Mutating a minibinder against a phage virion morphogenesis protein

The starting design is a 94-residue minibinder modelled against a phage virion morphogenesis protein from Sphaerotilaceae. Every structure and binding outcome described here is computed rather than measured.

Target sequence: MSARSIQIIDEGFADGLQRLLARGGNLGTLTFLIGQGIEERIDKRFATSTGPDGQRWKANSDLTLAREAVRLAVSGANKKKDGSLNKRGAKLLAGKKPLIGETGRLRDQIVALADATGVTVTDGGTEYAAMHQFGGTRAQFPNLWGDIPARPFMPITASGDLYPAEAGEVMADLNDYFRDLG

Starting binder: LSVEPNFPVPEGNPFIDSDGNLWVDGKLKYTKEEMDELGKEFKKEVAKELKKVEKEDKDKNDDLSEDELVMMAVARVMAEKDGVPTGVSFTIKL

Structure prediction before any mutation:
Amino acid sequence: MSARSIQIIDEGFADGLQRLLARGGNLGTLTFLIGQGIEERIDKRFATSTGPDGQRWKANSDLTLAREAVRLAVSGANKKKDGSLNKRGAKLLAGKKPLIGETGRLRDQIVALADATGVTVTDGGTEYAAMHQFGGTRAQFPNLWGDIPARPFMPITASGDLYPAEAGEVMADLNDYFRDLG
Amino acid sequence: LSVEPNFPVPEGNPFIDSDGNLWVDGKLKYTKEEMDELGKEFKKEVAKELKKVEKEDKDKNDDLSEDELVMMAVARVMAEKDGVPTGVSFTIKL
């Protein structure tokens, strides 16, 4: 596994940095502001069930729905004679709480940690963060018995690049900071 | 500025053909029958892990949804069997 770096170069960055250093400051305020913006946009993605590209997330994976259908069919009240769900069971399955929405352990543990050199955004140790972000297909993971849809909340692609909209927001924060600085 | 991800990037252009066979880099890797067998064994392992995850959720009162519980169980088994990382993070450096 290798780390990937993406250079975001702005025309006035070197000038702004020089002015900042001349005042005895450092980039910590800028990295903190960038981190705050990223966290806010991540919160919004969970709140609206949309990715960094504006695409809406799927509510439940096929794996989860298949498992829940089996669990519901254990009760005879929920199944037909052939073992599939009857109308009552299908209604119960349809009413299952959506996986991804406005709340959840993953959303609550996202944190941005900024210092004078940069900002790190992390999932806080949530064990399904990568699966939520990138999903998984049977082609990628032949052990799966179905696909898990990607529900991206982090503004990075599977290839390690910032989504274009997020890169624009980061650059806007940078430009605003140095403009207001002096 | 640079962005430093901490997760693996998929390789090999995998796809599943209309007969259910897995191809990686243009070469047949698994037949449909082999894929089905892998899924059966993996499903058993996930079922065991899901019981653990459900108990942990209840004990911690985390109130995770069914899909979150399933994703966590799948992620744990994939990390154990294939070394797949479970987390995602990145760093922007100025």

The binder's last strand pairs with the target backbone around V119 and V121. Its second helix rests against target Y128 and M131, its first helix meets target W145, and its opening loop runs beside the target's N-terminus.

Step 1. L1M changes the binder's first residue, which touches target I8. Claim: this variant and the starting design are predicted to bind about equally. True or false?

Result: True. The methionine meets target R4 and I6 and pairs with the S5 backbone, apparently an even trade. The starting design remains the current lead.

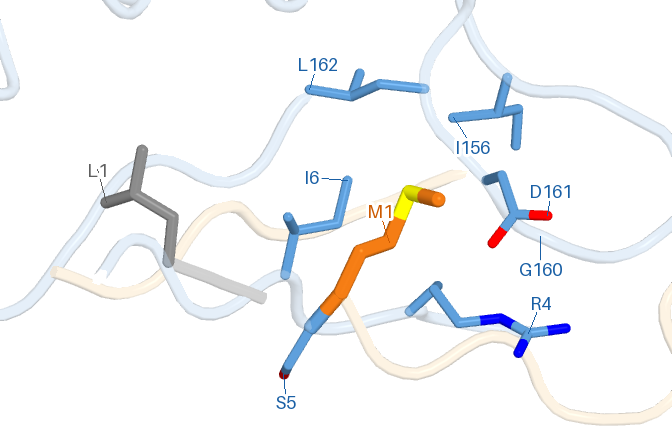
L1M near target R4, S5 and I6, with the old binder overlaid on the new pose (old side chain gray, new orange, target blue). Throughout, dashed lines are the polar contacts of just the one model drawn; some don't hold up in repeat predictions, and the text doesn't count them.

Step 2. Binder M72, in the second helix, lies against target Y128. Would M72F be a gain or a loss for predicted binding?

Result: Neither, so it is not kept. The ring retains target Y128 and adds E127, suggesting that extra bulk fits but offers little.

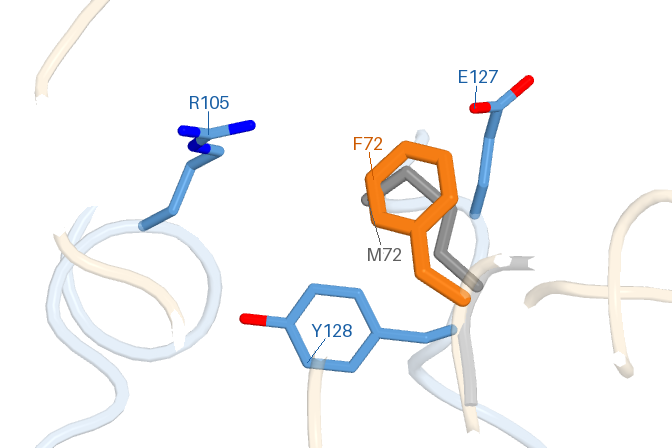
M72F beside target E127 and Y128.

Step 3. Binder loop residue P14 touches target A139. How does P14A alter the modelled interaction?

Result: It leaves it essentially unaltered, and proline stays. Alanine still reaches target A139, so this contact seems not to need the ring.

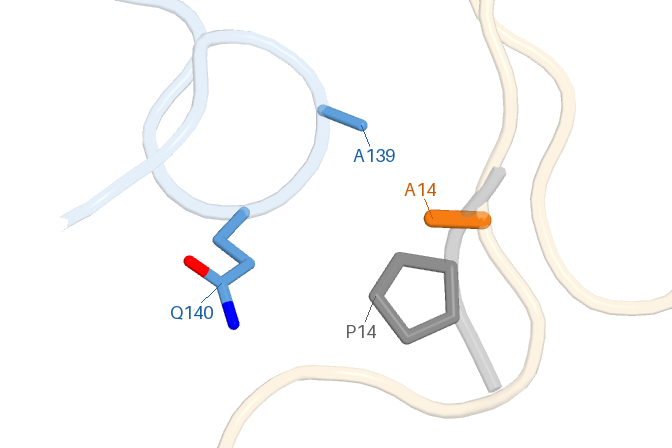
P14A beside target A139 and Q140.

Step 4. E66K reverses a second-helix charge that pairs with target R71 but sits close to the target's own E68. Claim: the variant and the current lead are expected to bind about equally. True or false?

Result: True, and the lead stands. Lysine only grazes target K96. Losing an attraction and a repulsion together may cancel out.

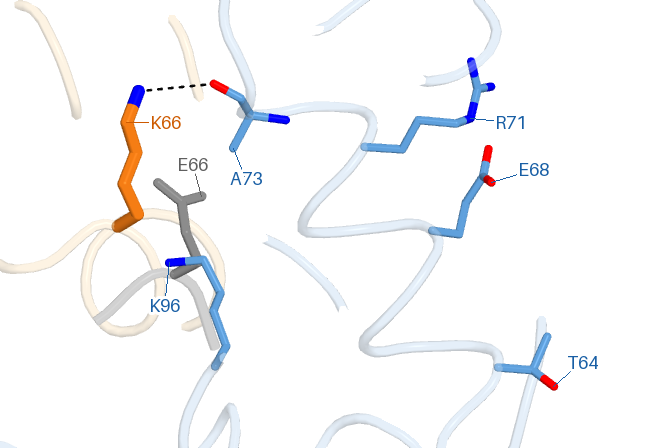
E66K with target E68, R71 and K96.

Step 5. F7, in the binder's opening loop, rests on target F134. Would F7Y be a gain or a loss for predicted binding?

Result: A gain, and F7Y is carried forward. Tyrosine keeps target F134, adds A130 and F141, and hydrogen-bonds to the G135 backbone. Its hydroxyl probably anchors the ring without sacrificing aromatic packing.

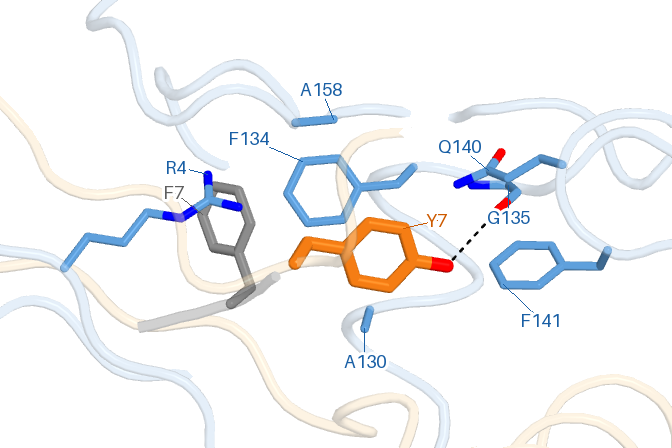
F7Y among target A130, F134, G135 and F141.

Step 6. F42Y changes a first-helix residue touching target N143, L144 and W145. F90L changes a last-strand residue nestled among target residues including I38, V121 and M154. How does the pair alter the modelled interaction?

Result: It makes little difference, and neither is kept. The tyrosine retains only target N143, while the leucine preserves strand pairing and touches target P155, I156 and L162. The intact backbone pairing may cushion the reduced packing.

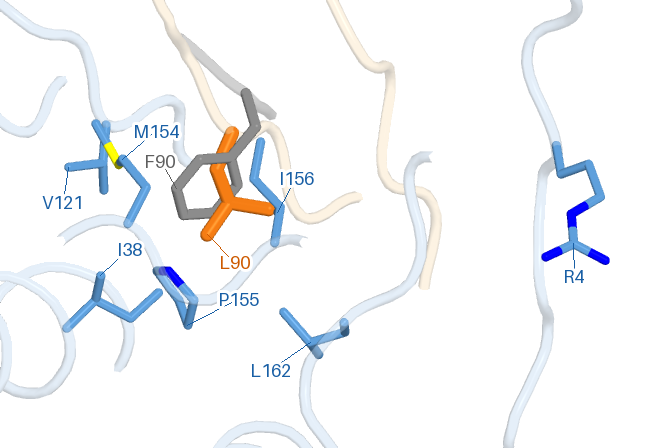
F90L with target V121, P155, I156 and L162.

Step 7. Binder loop residues P5 and V84 touch target S159 and F141, respectively. Would P5I with V84L be a gain or a loss for predicted binding?

Result: A loss, so both are dropped. Isoleucine meets target I156 and G160, and leucine stays on target F141. Elsewhere, binder E66 loses its salt bridges. Removing proline may loosen the loop, but neither mutation can be blamed individually.

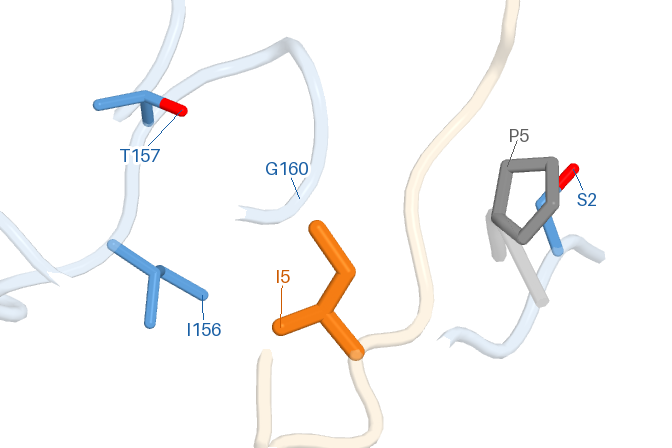
P5I near target I156 and G160, with the old binder overlaid on the new pose.

Step 8. M71Y replaces a second-helix methionine lying against target Y128, M131 and H132. Claim: the variant and the current lead are predicted to bind about equally. True or false?

Result: False; predicted binding is worse, and methionine stays. Tyrosine adds target I148 and a hydrogen bond to R151, yet nearby binder S65, D67 and E68 lose contacts with the target's L99–E102 stretch. The rigid ring may displace this end of the helix.

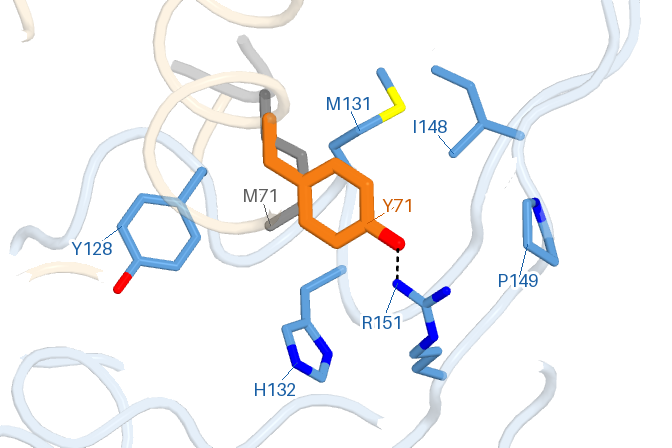
M71Y among target Y128, M131, H132 and R151.

Step 9. Binder E68, in the second helix, hydrogen-bonds to target T103 and Y128 and lies near target E102. How does E68D alter the modelled interaction?

Result: The interaction is diminished, so glutamate stays. Aspartate holds only target Y128. With the charge unchanged, its shorter reach is the likely cause.

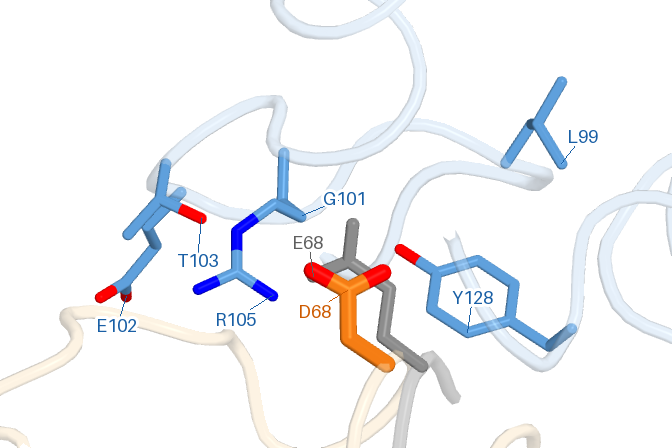
E68D with target E102, T103 and Y128.

Step 10. V3I alters an opening-loop residue touching target S5, I6 and G160. D67K alters a second-helix residue that bonds to target T64 and forms a salt bridge with R151. Claim: this variant and the current lead are expected to bind about equally. True or false?

Result: True, and neither is kept. Isoleucine just brushes target S5, while lysine hydrogen-bonds to target N60 and touches T103. These new partners may make up for the lost salt bridge.

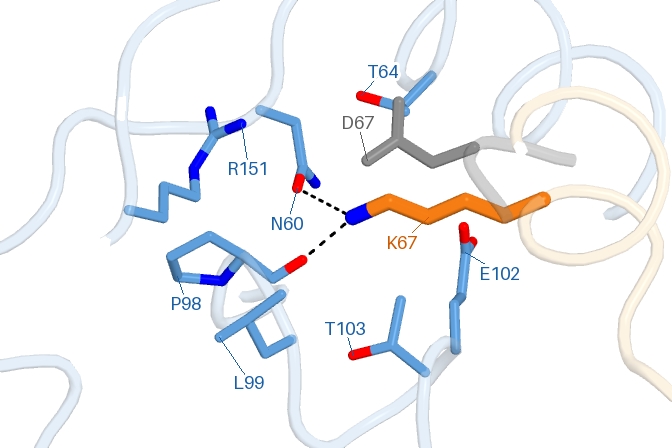
D67K with target N60, T64, T103 and R151.

Step 11. Binder N6, in the opening loop, contacts target S2, A3 and R4. The binder's terminal L94 sits against target F13, L27, L30, T31 and I34. Would N6L with L94A be a gain or a loss for predicted binding?

Result: Neither, and the lead stands. The new leucine reaches target I156 and G160 and pairs with the A158 backbone, while alanine keeps only a backbone bond to target T117. Packing gained at one end may offset packing lost at the other.

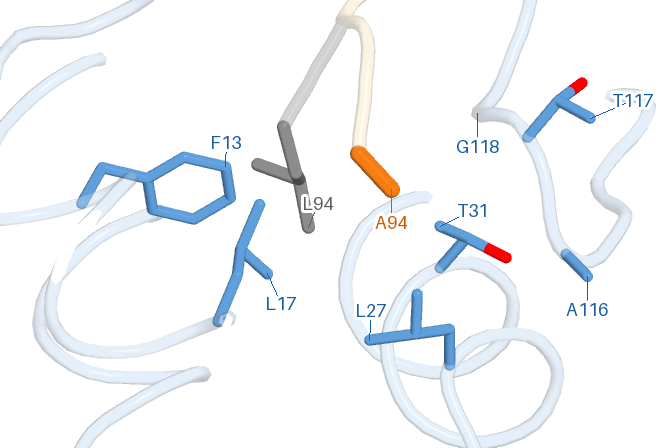
L94A with target F13, L27, T31 and T117.

Step 12. N6L now comes alone, replacing the asparagine beside target S2, A3 and R4. How does it alter the modelled interaction?

Result: The interaction is enhanced, and N6L joins the current lead. Leucine touches those target residues plus I156 and G160, and bonds backbone to backbone with A158. It probably helps by bridging two target segments. The comparison also suggests that L94A carries a cost in step 11.

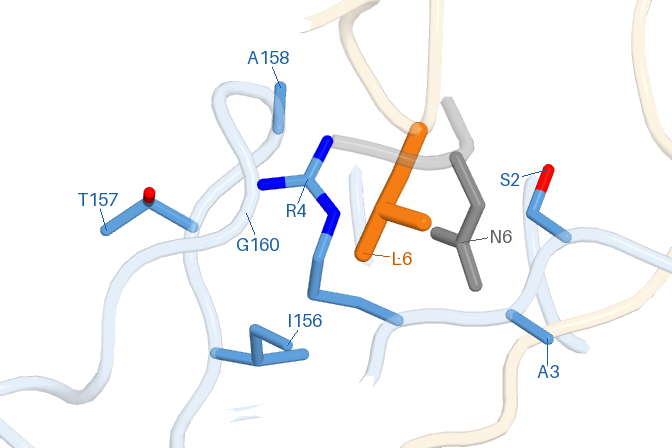
N6L among target S2, R4, I156 and A158.

Step 13. E54V removes a first-helix salt bridge to target R71, and E68R replaces the binder glutamate bonded to target Y128. Claim: the variant and the current lead are predicted to bind about equally. True or false?

Result: True, so neither is adopted. Valine hardly reaches target L92. Arginine lies against target L99 and Y128 and forms a salt bridge with E102. Set beside E68D, this hints that length matters more than charge at binder position 68.

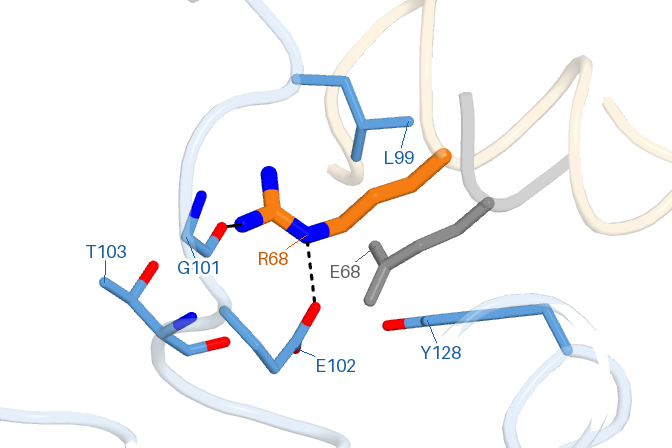
E68R with target L99, E102 and Y128.

Step 14. Binder V9, in the opening loop, touches target A158, and binder K43, in the first helix, leans on target W145. Would V9I with K43M be a gain or a loss for predicted binding?

Result: A gain, and both are carried forward. Isoleucine touches target S159, methionine stays on target W145, and binder V74 now meets target M131 and W145. More nonpolar packing around the tryptophan may help, though either mutation could be responsible.

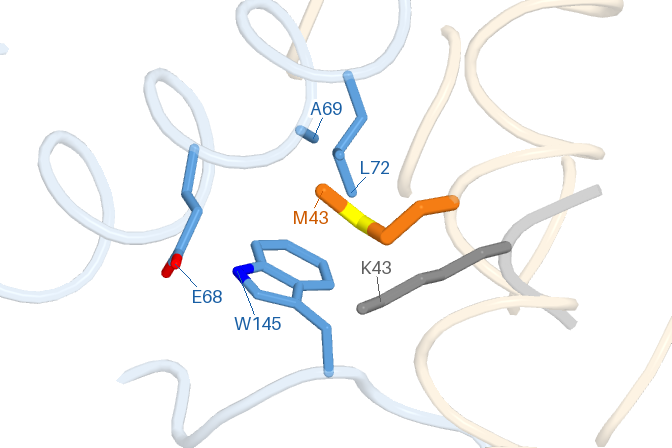
K43M with target A69, L72 and W145.

Step 15. D67Q changes a second-helix residue that now only skims target R67, L99 and E102. L94S takes the terminal leucine out of the target patch around F13 and L27. How does the pair alter the modelled interaction?

Result: It leaves it about the same, and neither is kept. Glutamine touches target E102, while serine retains target L27 and hydrogen-bonds to the A116 and T117 backbones. Those side-chain bonds, which alanine cannot make, may compensate for lost packing, as may the glutamine.

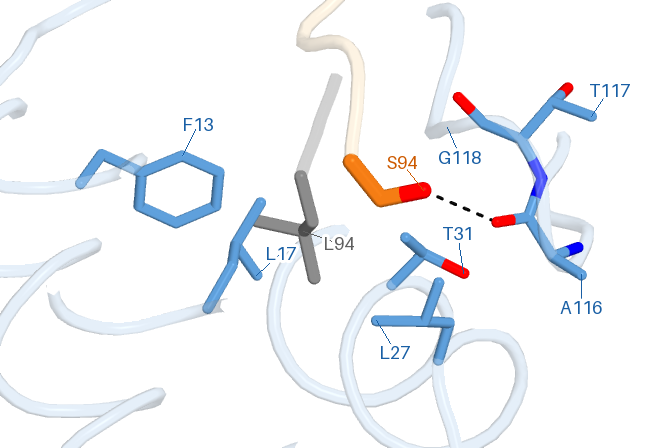
L94S with target F13, L27, A116 and T117.

The best design comes from step 14 and carries N6L, F7Y, V9I and K43M. It is predicted to bind far better than the start, with a confidently modelled interface.

Final binder: LSVEPLYPIPEGNPFIDSDGNLWVDGKLKYTKEEMDELGKEFMKEVAKELKKVEKEDKDKNDDLSEDELVMMAVARVMAEKDGVPTGVSFTIKL

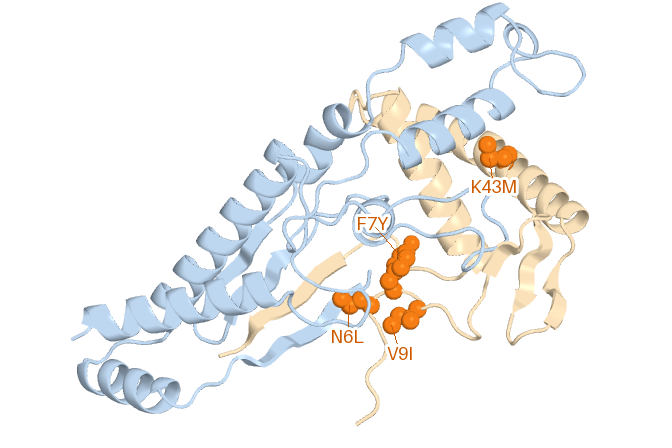
The final complex, with the target pale blue, the binder pale orange and the mutated side chains as orange spheres.

The predictions favor a binder whose residues 88–93 pair with the target backbone on both sides, with leucine at position 6 reaching target I156 and tyrosine at 7 bonding to target G135. They favor flexible methionine at binder position 71 and a long side chain at 68, both against target Y128. Isoleucine at 9 and methionine at 43 are supported only as a pair. Binder position 94 suits leucine, though serine is tolerated alongside D67Q, and the charges at 66 and 67 appear negotiable. The changes to avoid, by these predictions, are aspartate at 68, tyrosine at 71, P5I combined with V84L, and probably alanine at 94.